# Design review: a nanobody against a WYL domain

The target was a bacterial WYL domain-containing protein, possibly a single domain of it.

Target sequence: MIVETPLKFVYKNWKNETKERTVVPIGVWHGKTEFHPEEQWFLKARDLEKGEERDFALLDIQKFVKA

The site spanned strands bearing His30, Trp41 and Phe64, a helical turn from Leu58 to Asp60, and a loop carrying Glu38 and Glu39.

Starting nanobody: DVQLVESGGGLVQPGGSLRLSCAASGFISSIKAMGWFRQAPGKEREFIGAIILPGGKTFYAVSVKGRFTISRDNSKNTLYLQMNSLRPEDTAVYYCAAGRRDSSTGRVIRYWGQGTLVTVSS

Predicted structure:
């Protein structure tokens, strides 16, 4: 479900690599994923480059490009 | 090392408004995100919303979007939750939370306040 305008942010992945991501936010939730076994905040969003939904750990978002 | 103290809870009638505060102290320069959760009696803790401190971007749970607003006063290290159009189902203990990553281990470190009670009832 697409409910917000696109966001751009610099994201640090689990390999400590940073890359700019362009996404459409779906929602924010708190919990765990298979790749993040500790409870934390996640942004669920459609990754426009990959064309699929992904969960981004809020603590790994480094900065917003548009904000 | 980081302390969070909520305040502003109380009794309010349906349709009313209330503003919660969360004062942060201690080693706060490393905090990267803050947010609000709530827990009603007999229910699991529910995420309400969060702010990512670099850039100030806010995000909200669907249940409160449009009614609740998160803001922060950087000069006072205080997080706010403005609650409007309150309903009986908003009755809960409201918790402030903060988070960071440990730079040496990558582990998530979270801090919780003790909570402040909000009761919405006529």
């Amino acid at each position: 479900m697409i409910v917000e305008t696109p966001l751009k942010f610099v994201y640090k992945n689990w390999k400590n690599e940073t890359k700019e991501r362009t996404v459409v936010p779906i929602g924010v939730w708190h919990g765990k994923t298979e790749f993040h076994p500790e409870e934390q905040w996640f942004l669920k969003a459609r990754d426009l480059e990959k064309g699929e939904e992904r969960d981004f750990a809020l603590l790994d978002i480094q900065k917003f490009v548009k904000a | 090392d980081v302390q969070l103290v909520e305040s502003g809870g109380g009794l309010v009638q349906p349709g009313g408004s209330l503003r919660l505060s969360c004062a942060a102290s201690g080693f706060i320069s490393s905090i990267k995100a803050m947010g609000w959760f709530r827990q009603a009696p007999g229910k699991e803790r529910e995420f309400i919303g969060a702010i990512i401190l670099p850039g100030g971007k806010t995000f909200y749970a669907v249940s409160v979007k449009g009614r609740f607003t998160i803001s922060r006063d950087n000069s006072k290290n205080t997080l706010y939750l403005q609650m409007n159009s309150l309903r009986p189902e908003d009755t809960a203990v409201y918790y402030c939370a903060a988070g960071r990553r440990d730079s040496s281990t990558g582990r998530v470190i979270r801090y919780w306040g003790q909570g402040t009670l909000v009761t919405v009832s006529s």

All structures and binding outcomes here were predicted, not measured. Numbering is sequential along each chain and follows no antibody scheme. Every mutation was made in the nanobody, and the parent means the best design at the time.

## CDR1, CDR2 and CDR3

The first mutant had leucine in place of Ile52 in CDR2. The starting design could not be placed reliably on the target, so its residues had no assignable contacts. For predicted binding, the mutation was inconsequential, and the placement stayed uncertain.

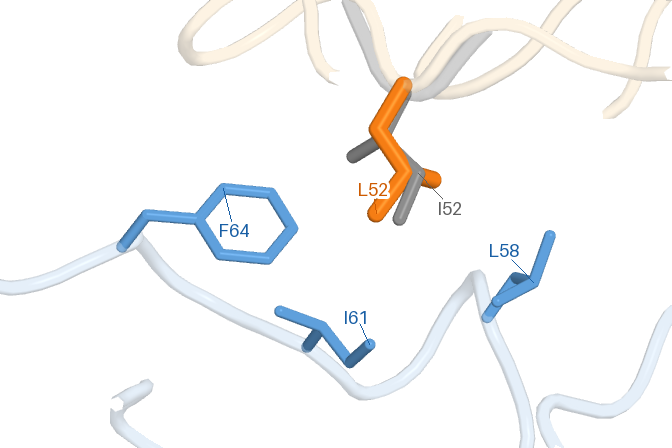
Leucine (orange) in place of Ile52 (gray), with target Leu58, Ile61 and Phe64 in blue. Dashes in these pictures mark polar contacts in a single prediction; the description keeps to bonds found in a majority of the models.

In CDR1, glycine in place of Ser30 came with alanine in place of Lys32. Predicted binding moved in neither direction. Trimming both side chains produced no dependable pose.

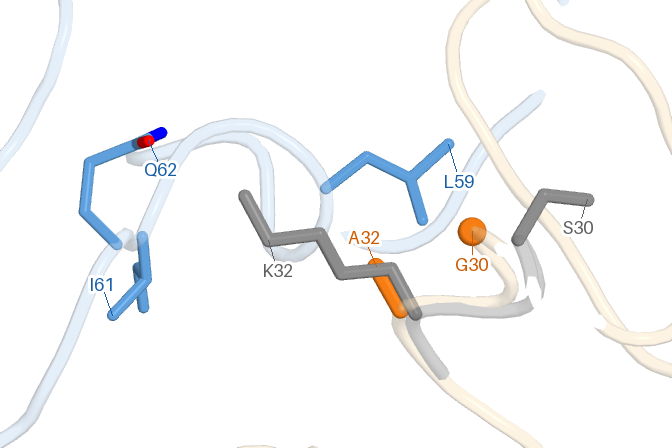
Glycine and alanine in place of Ser30 and Lys32, with target Leu59, Ile61 and Gln62.

Histidine in place of Gly35 added a side chain to CDR1. This mutant was modelled as a compromised binder. The ring may have lacked room, though there were no reliable contacts to confirm it.

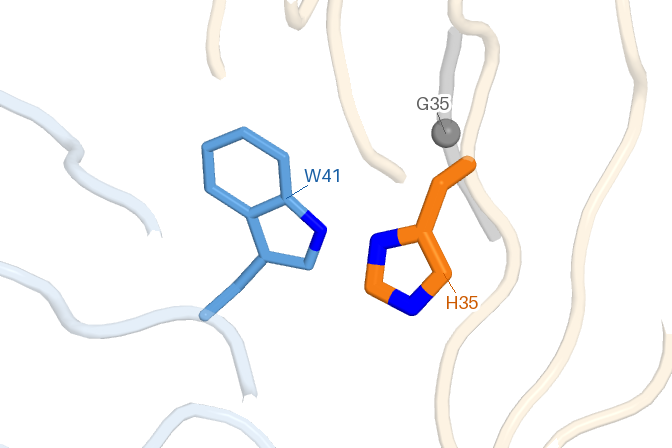
Histidine in place of Gly35, with target Trp41.

Methionine in place of Ile52 offered a more flexible hydrophobic chain. The computed verdict was no effect, and the binding mode remained unresolved.

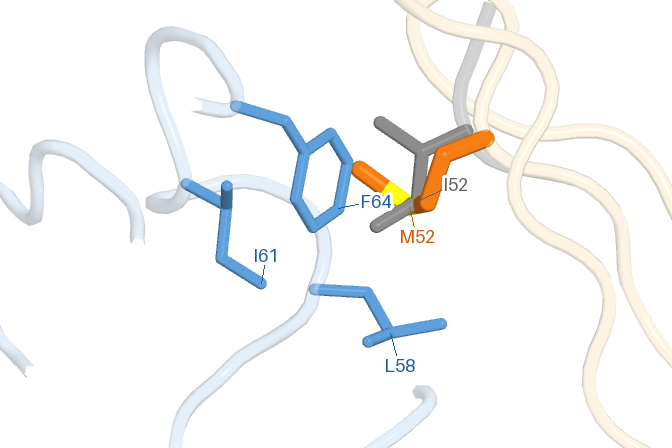
Methionine in place of Ile52, with target Leu58, Ile61 and Phe64.

Tyrosine in place of Lys32 exchanged a charge for an aromatic ring. Placed in the parent, it seemed unfavorable to predicted binding. The model was too uncertain to show why.

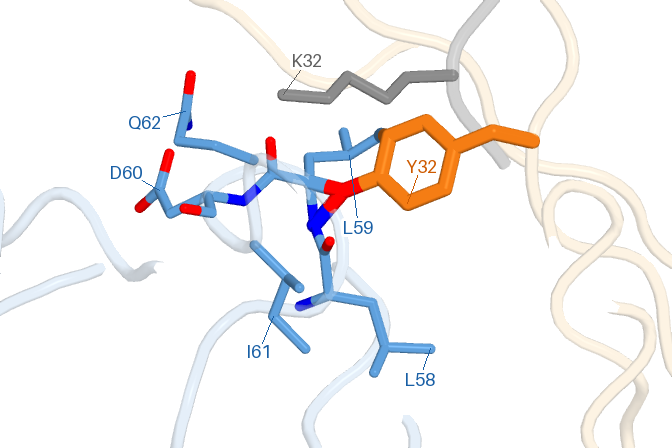
Tyrosine in place of Lys32, with target residues Leu58 through Gln62.

Leucine in place of Lys32 was paired with glutamine in place of Arg101 in CDR3. Against the parent, the predicted effect was a reduction in binding. Two positive charges had gone, but neither mutation could be blamed individually, and no clear pose emerged.

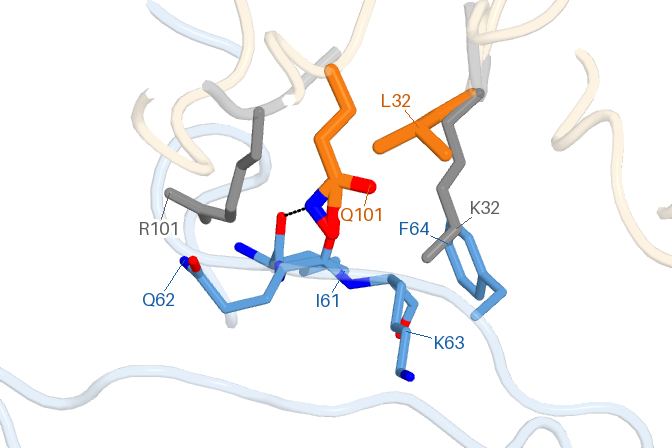
Leucine and glutamine in place of Lys32 and Arg101, with the old binder laid onto the new pose beside target Ile61 through Phe64.

Isoleucine in place of Pro54 in CDR2 came with leucine in place of Gly99 in CDR3. For predicted binding, the pair was greatly beneficial, and both were carried forward. The nanobody now had a defined pose, in which Leu99 rested against target Trp41 and Leu59 while Ile54 only grazed target Gln62 and Phe64. Covering that hydrophobic surface plausibly helped, although neither mutation was tested alone.

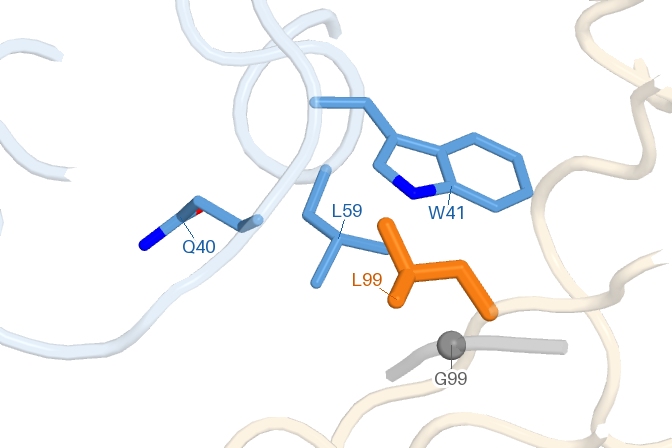
Leucine in place of Gly99, with target Gln40, Trp41 and Leu59.

## The hydrophobic surface from Trp41 to Phe64

Leucine in place of Ile52 was tried in the new parent, where the isoleucine lay against target Leu58, Ile61 and Phe64. Predicted binding showed no clear shift. Leucine kept those partners, and binder Phe59 gained contact with target Leu58, so the isomers appeared interchangeable.

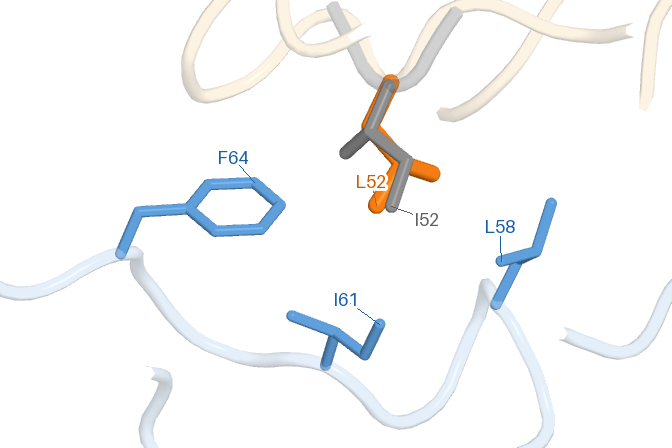
Leucine in place of Ile52, with target Leu58, Ile61 and Phe64.

Valine in place of Ala33 enlarged a CDR1 residue that touched target Trp41. The mutant behaved in prediction as a severely compromised binder. Valine also reached target Leu58 and Leu59, and binder Arg110 gained a salt bridge to target Glu39, but framework Phe47 lost target Trp29. The branched side chain may have wedged the nanobody into a poorer fit despite the added contacts.

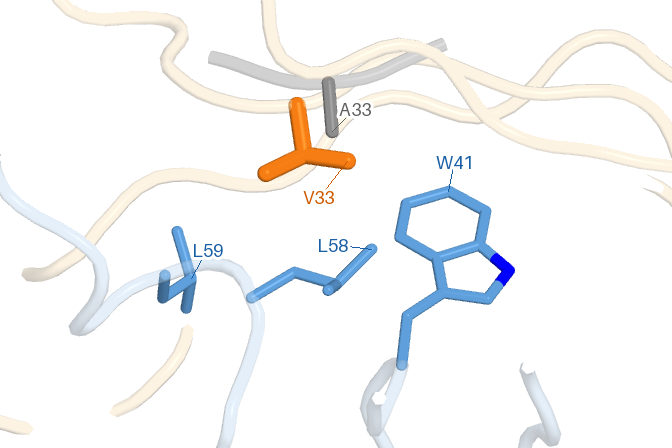
Valine in place of Ala33, with target Trp41, Leu58 and Leu59.

Asparagine in place of Lys32 shortened a side chain lying against target Leu59. The prediction was no effect on binding. Asparagine kept that contact and binder Leu99 picked up target Gln40, suggesting that the positive charge was dispensable.

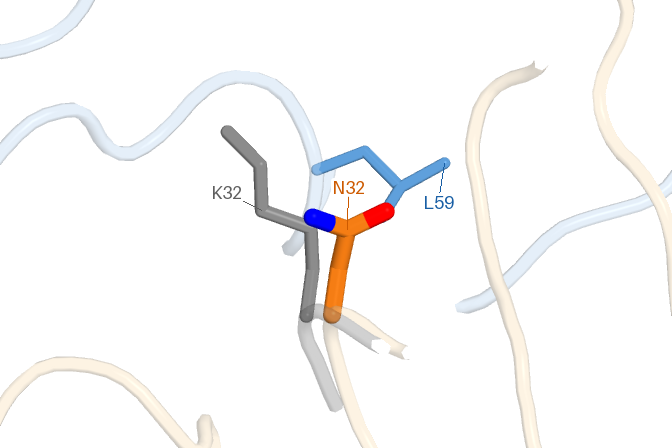
Asparagine in place of Lys32, with target Leu59.

Tyrosine in place of Leu99 altered the residue covering target Trp41 and Leu59. In the parent, it seemed strongly unfavorable to predicted binding. The pose became unreliable, perhaps because the long, rigid ring could not fit where leucine had.

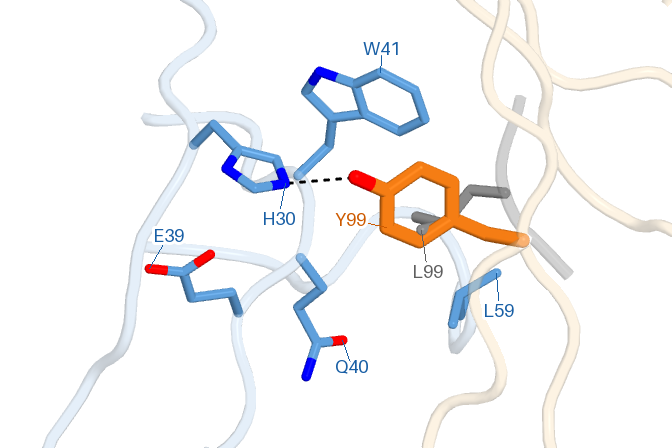
Tyrosine in place of Leu99, with target His30, Glu39, Gln40, Trp41 and Leu59.

## The edge at His30 and Glu39

Glutamate in place of Arg110 reversed the charge of a CDR3 residue touching target Glu39. Judged against the parent, the predicted effect was an improvement, and the mutation was kept. Glu110 lay against target His30 and hydrogen-bonded to it and Trp41, whose ring NH groups suit a carboxylate. Those bonds apparently outweighed both the like charge of nearby target Glu39 and a lost contact between binder Phe59 and target Val28.

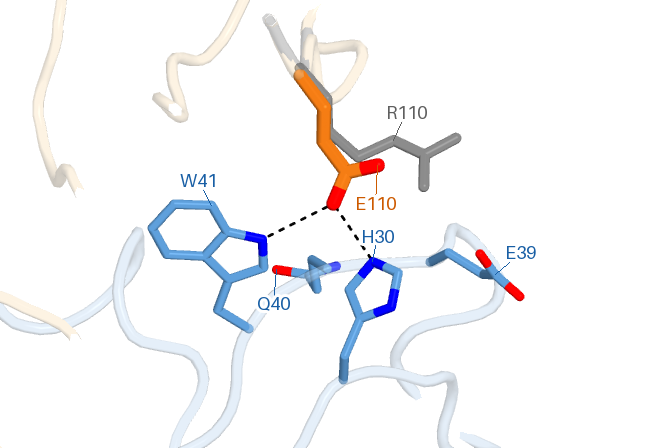
Glutamate in place of Arg110, with target His30, Glu39, Gln40 and Trp41.

## Around the helical turn

One mutant had phenylalanine in place of both Ile52, which touched target Leu58, Ile61 and Phe64, and Leu99, which touched target Trp41 and Leu59. For predicted binding, this was very harmful. No trustworthy pose remained. The resemblance to tyrosine at position 99 suggested crowding there, without isolating it.

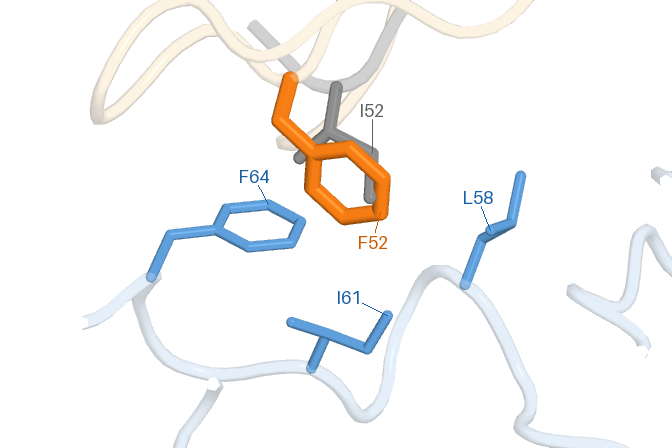
Phenylalanine in place of Ile52, with target Leu58, Ile61 and Phe64.

Tyrosine in place of Ile52 changed only the residue facing target Leu58, Ile61 and Phe64. Predicted binding moved upward, and this mutant became the parent. Tyr52 preserved the packing and added a hydrogen bond to the backbone of target Leu58, a likely advantage over the aliphatic side chains. Its accommodation also made Phe99 the likelier cause of the preceding loss.

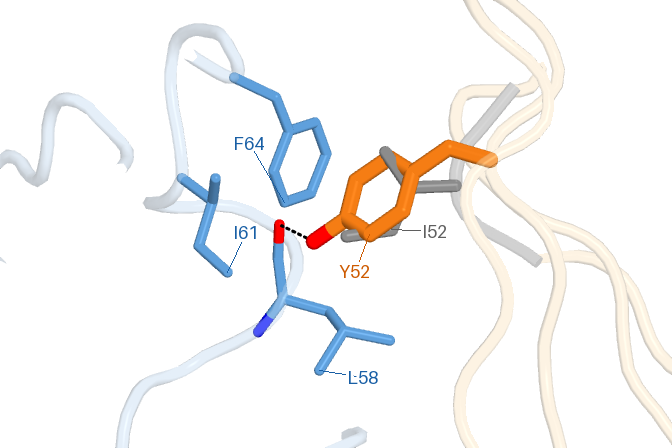
Tyrosine in place of Ile52, with target Leu58, Ile61 and Phe64.

Tyrosine was then put in place of both Gly35, which just brushed target Trp41, and Arg101, which lay on target Leu59 and formed a salt bridge with Asp60. The mutant was modelled as a far poorer binder and could not be placed with confidence. Bulk at position 35, as suspected with histidine, or loss of the salt bridge could have been responsible.

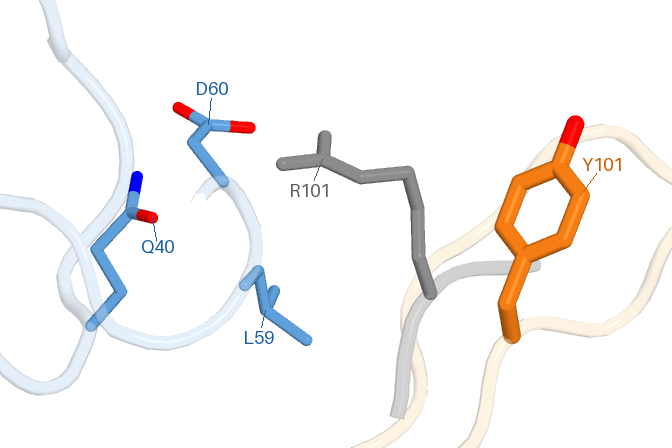
Tyrosine in place of Arg101, with the mutant laid onto the earlier design's pose beside target Gln40, Leu59 and Asp60.

## The rings of His30 and Trp41

Threonine in place of Glu110 changed the hydrogen-bond partner of target His30 and Trp41. The computed verdict was strongly unfavorable. Threonine made no lasting contact, probably because it was too short. Binder Tyr52 also left target Leu58 to bond with the backbone of Ile61 and Gln62, and binder Phe59 traded target Pro25 for Val28.

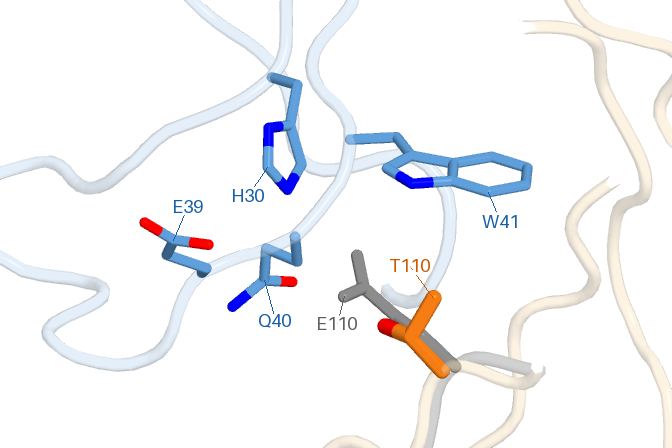
Threonine in place of Glu110, with target His30, Glu39, Gln40 and Trp41.

Serine in place of Glu110 put a small, unbranched residue opposite the same rings. It seemed highly unfavorable to predicted binding. Serine likewise held no contact, binder Tyr52 moved its hydrogen bond to target Ile61, and binder Phe59 shifted as before. Branching was therefore unlikely to be the problem, and the glutamate's reach and charge probably helped set the wider pose.

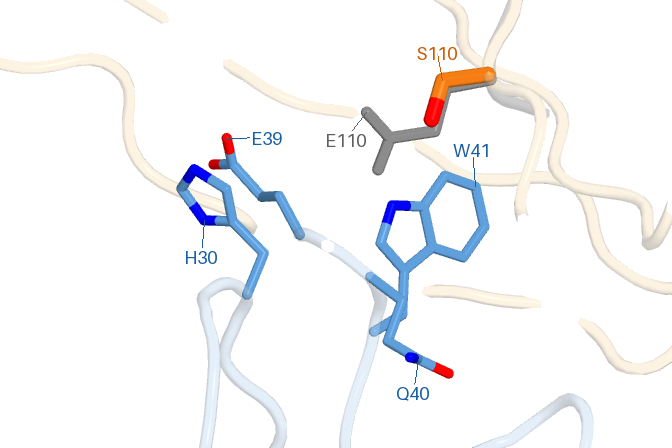
Serine in place of Glu110, with target His30, Glu39, Gln40 and Trp41.

## The whole interface

The best design carried Tyr52, Ile54, Leu99 and Glu110. It was predicted to bind far better than the start, with a confidently modelled interface.

Final nanobody: DVQLVESGGGLVQPGGSLRLSCAASGFISSIKAMGWFRQAPGKEREFIGAIYLIGGKTFYAVSVKGRFTISRDNSKNTLYLQMNSLRPEDTAVYYCAALRRDSSTGRVIEYWGQGTLVTVSS

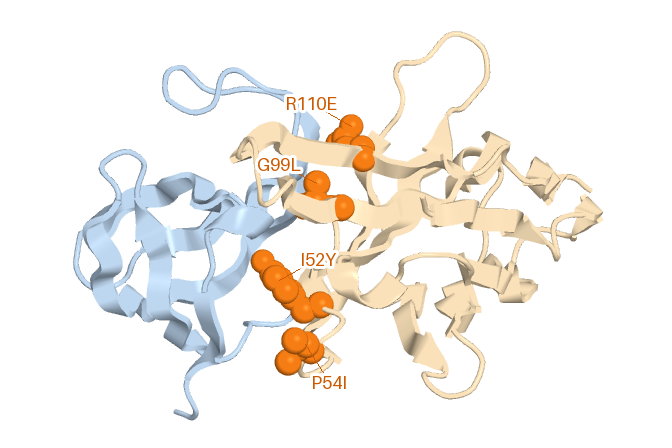
The final complex, with the target pale blue, the binder pale orange and side chains that differ from the start as orange spheres.

The predictions favored a binder that surrounded target Trp41, using Leu99, the small Ala33, Ala50 and Ala97, and framework Phe37 and Phe47. They favored glutamate at 110 to bond with target His30 and Trp41, and tyrosine at 52 to cover target Leu58, Ile61 and Phe64 while bonding to the backbone. Binder Arg101, Arg107 and Lys65 formed salt bridges with target Asp60, Glu38 and Glu4 respectively, though none was tested alone.

What the predictions disfavored was added bulk near target Trp41, namely valine at binder position 33, an aromatic ring at 99 and probably one at 35, along with short polar side chains at 110.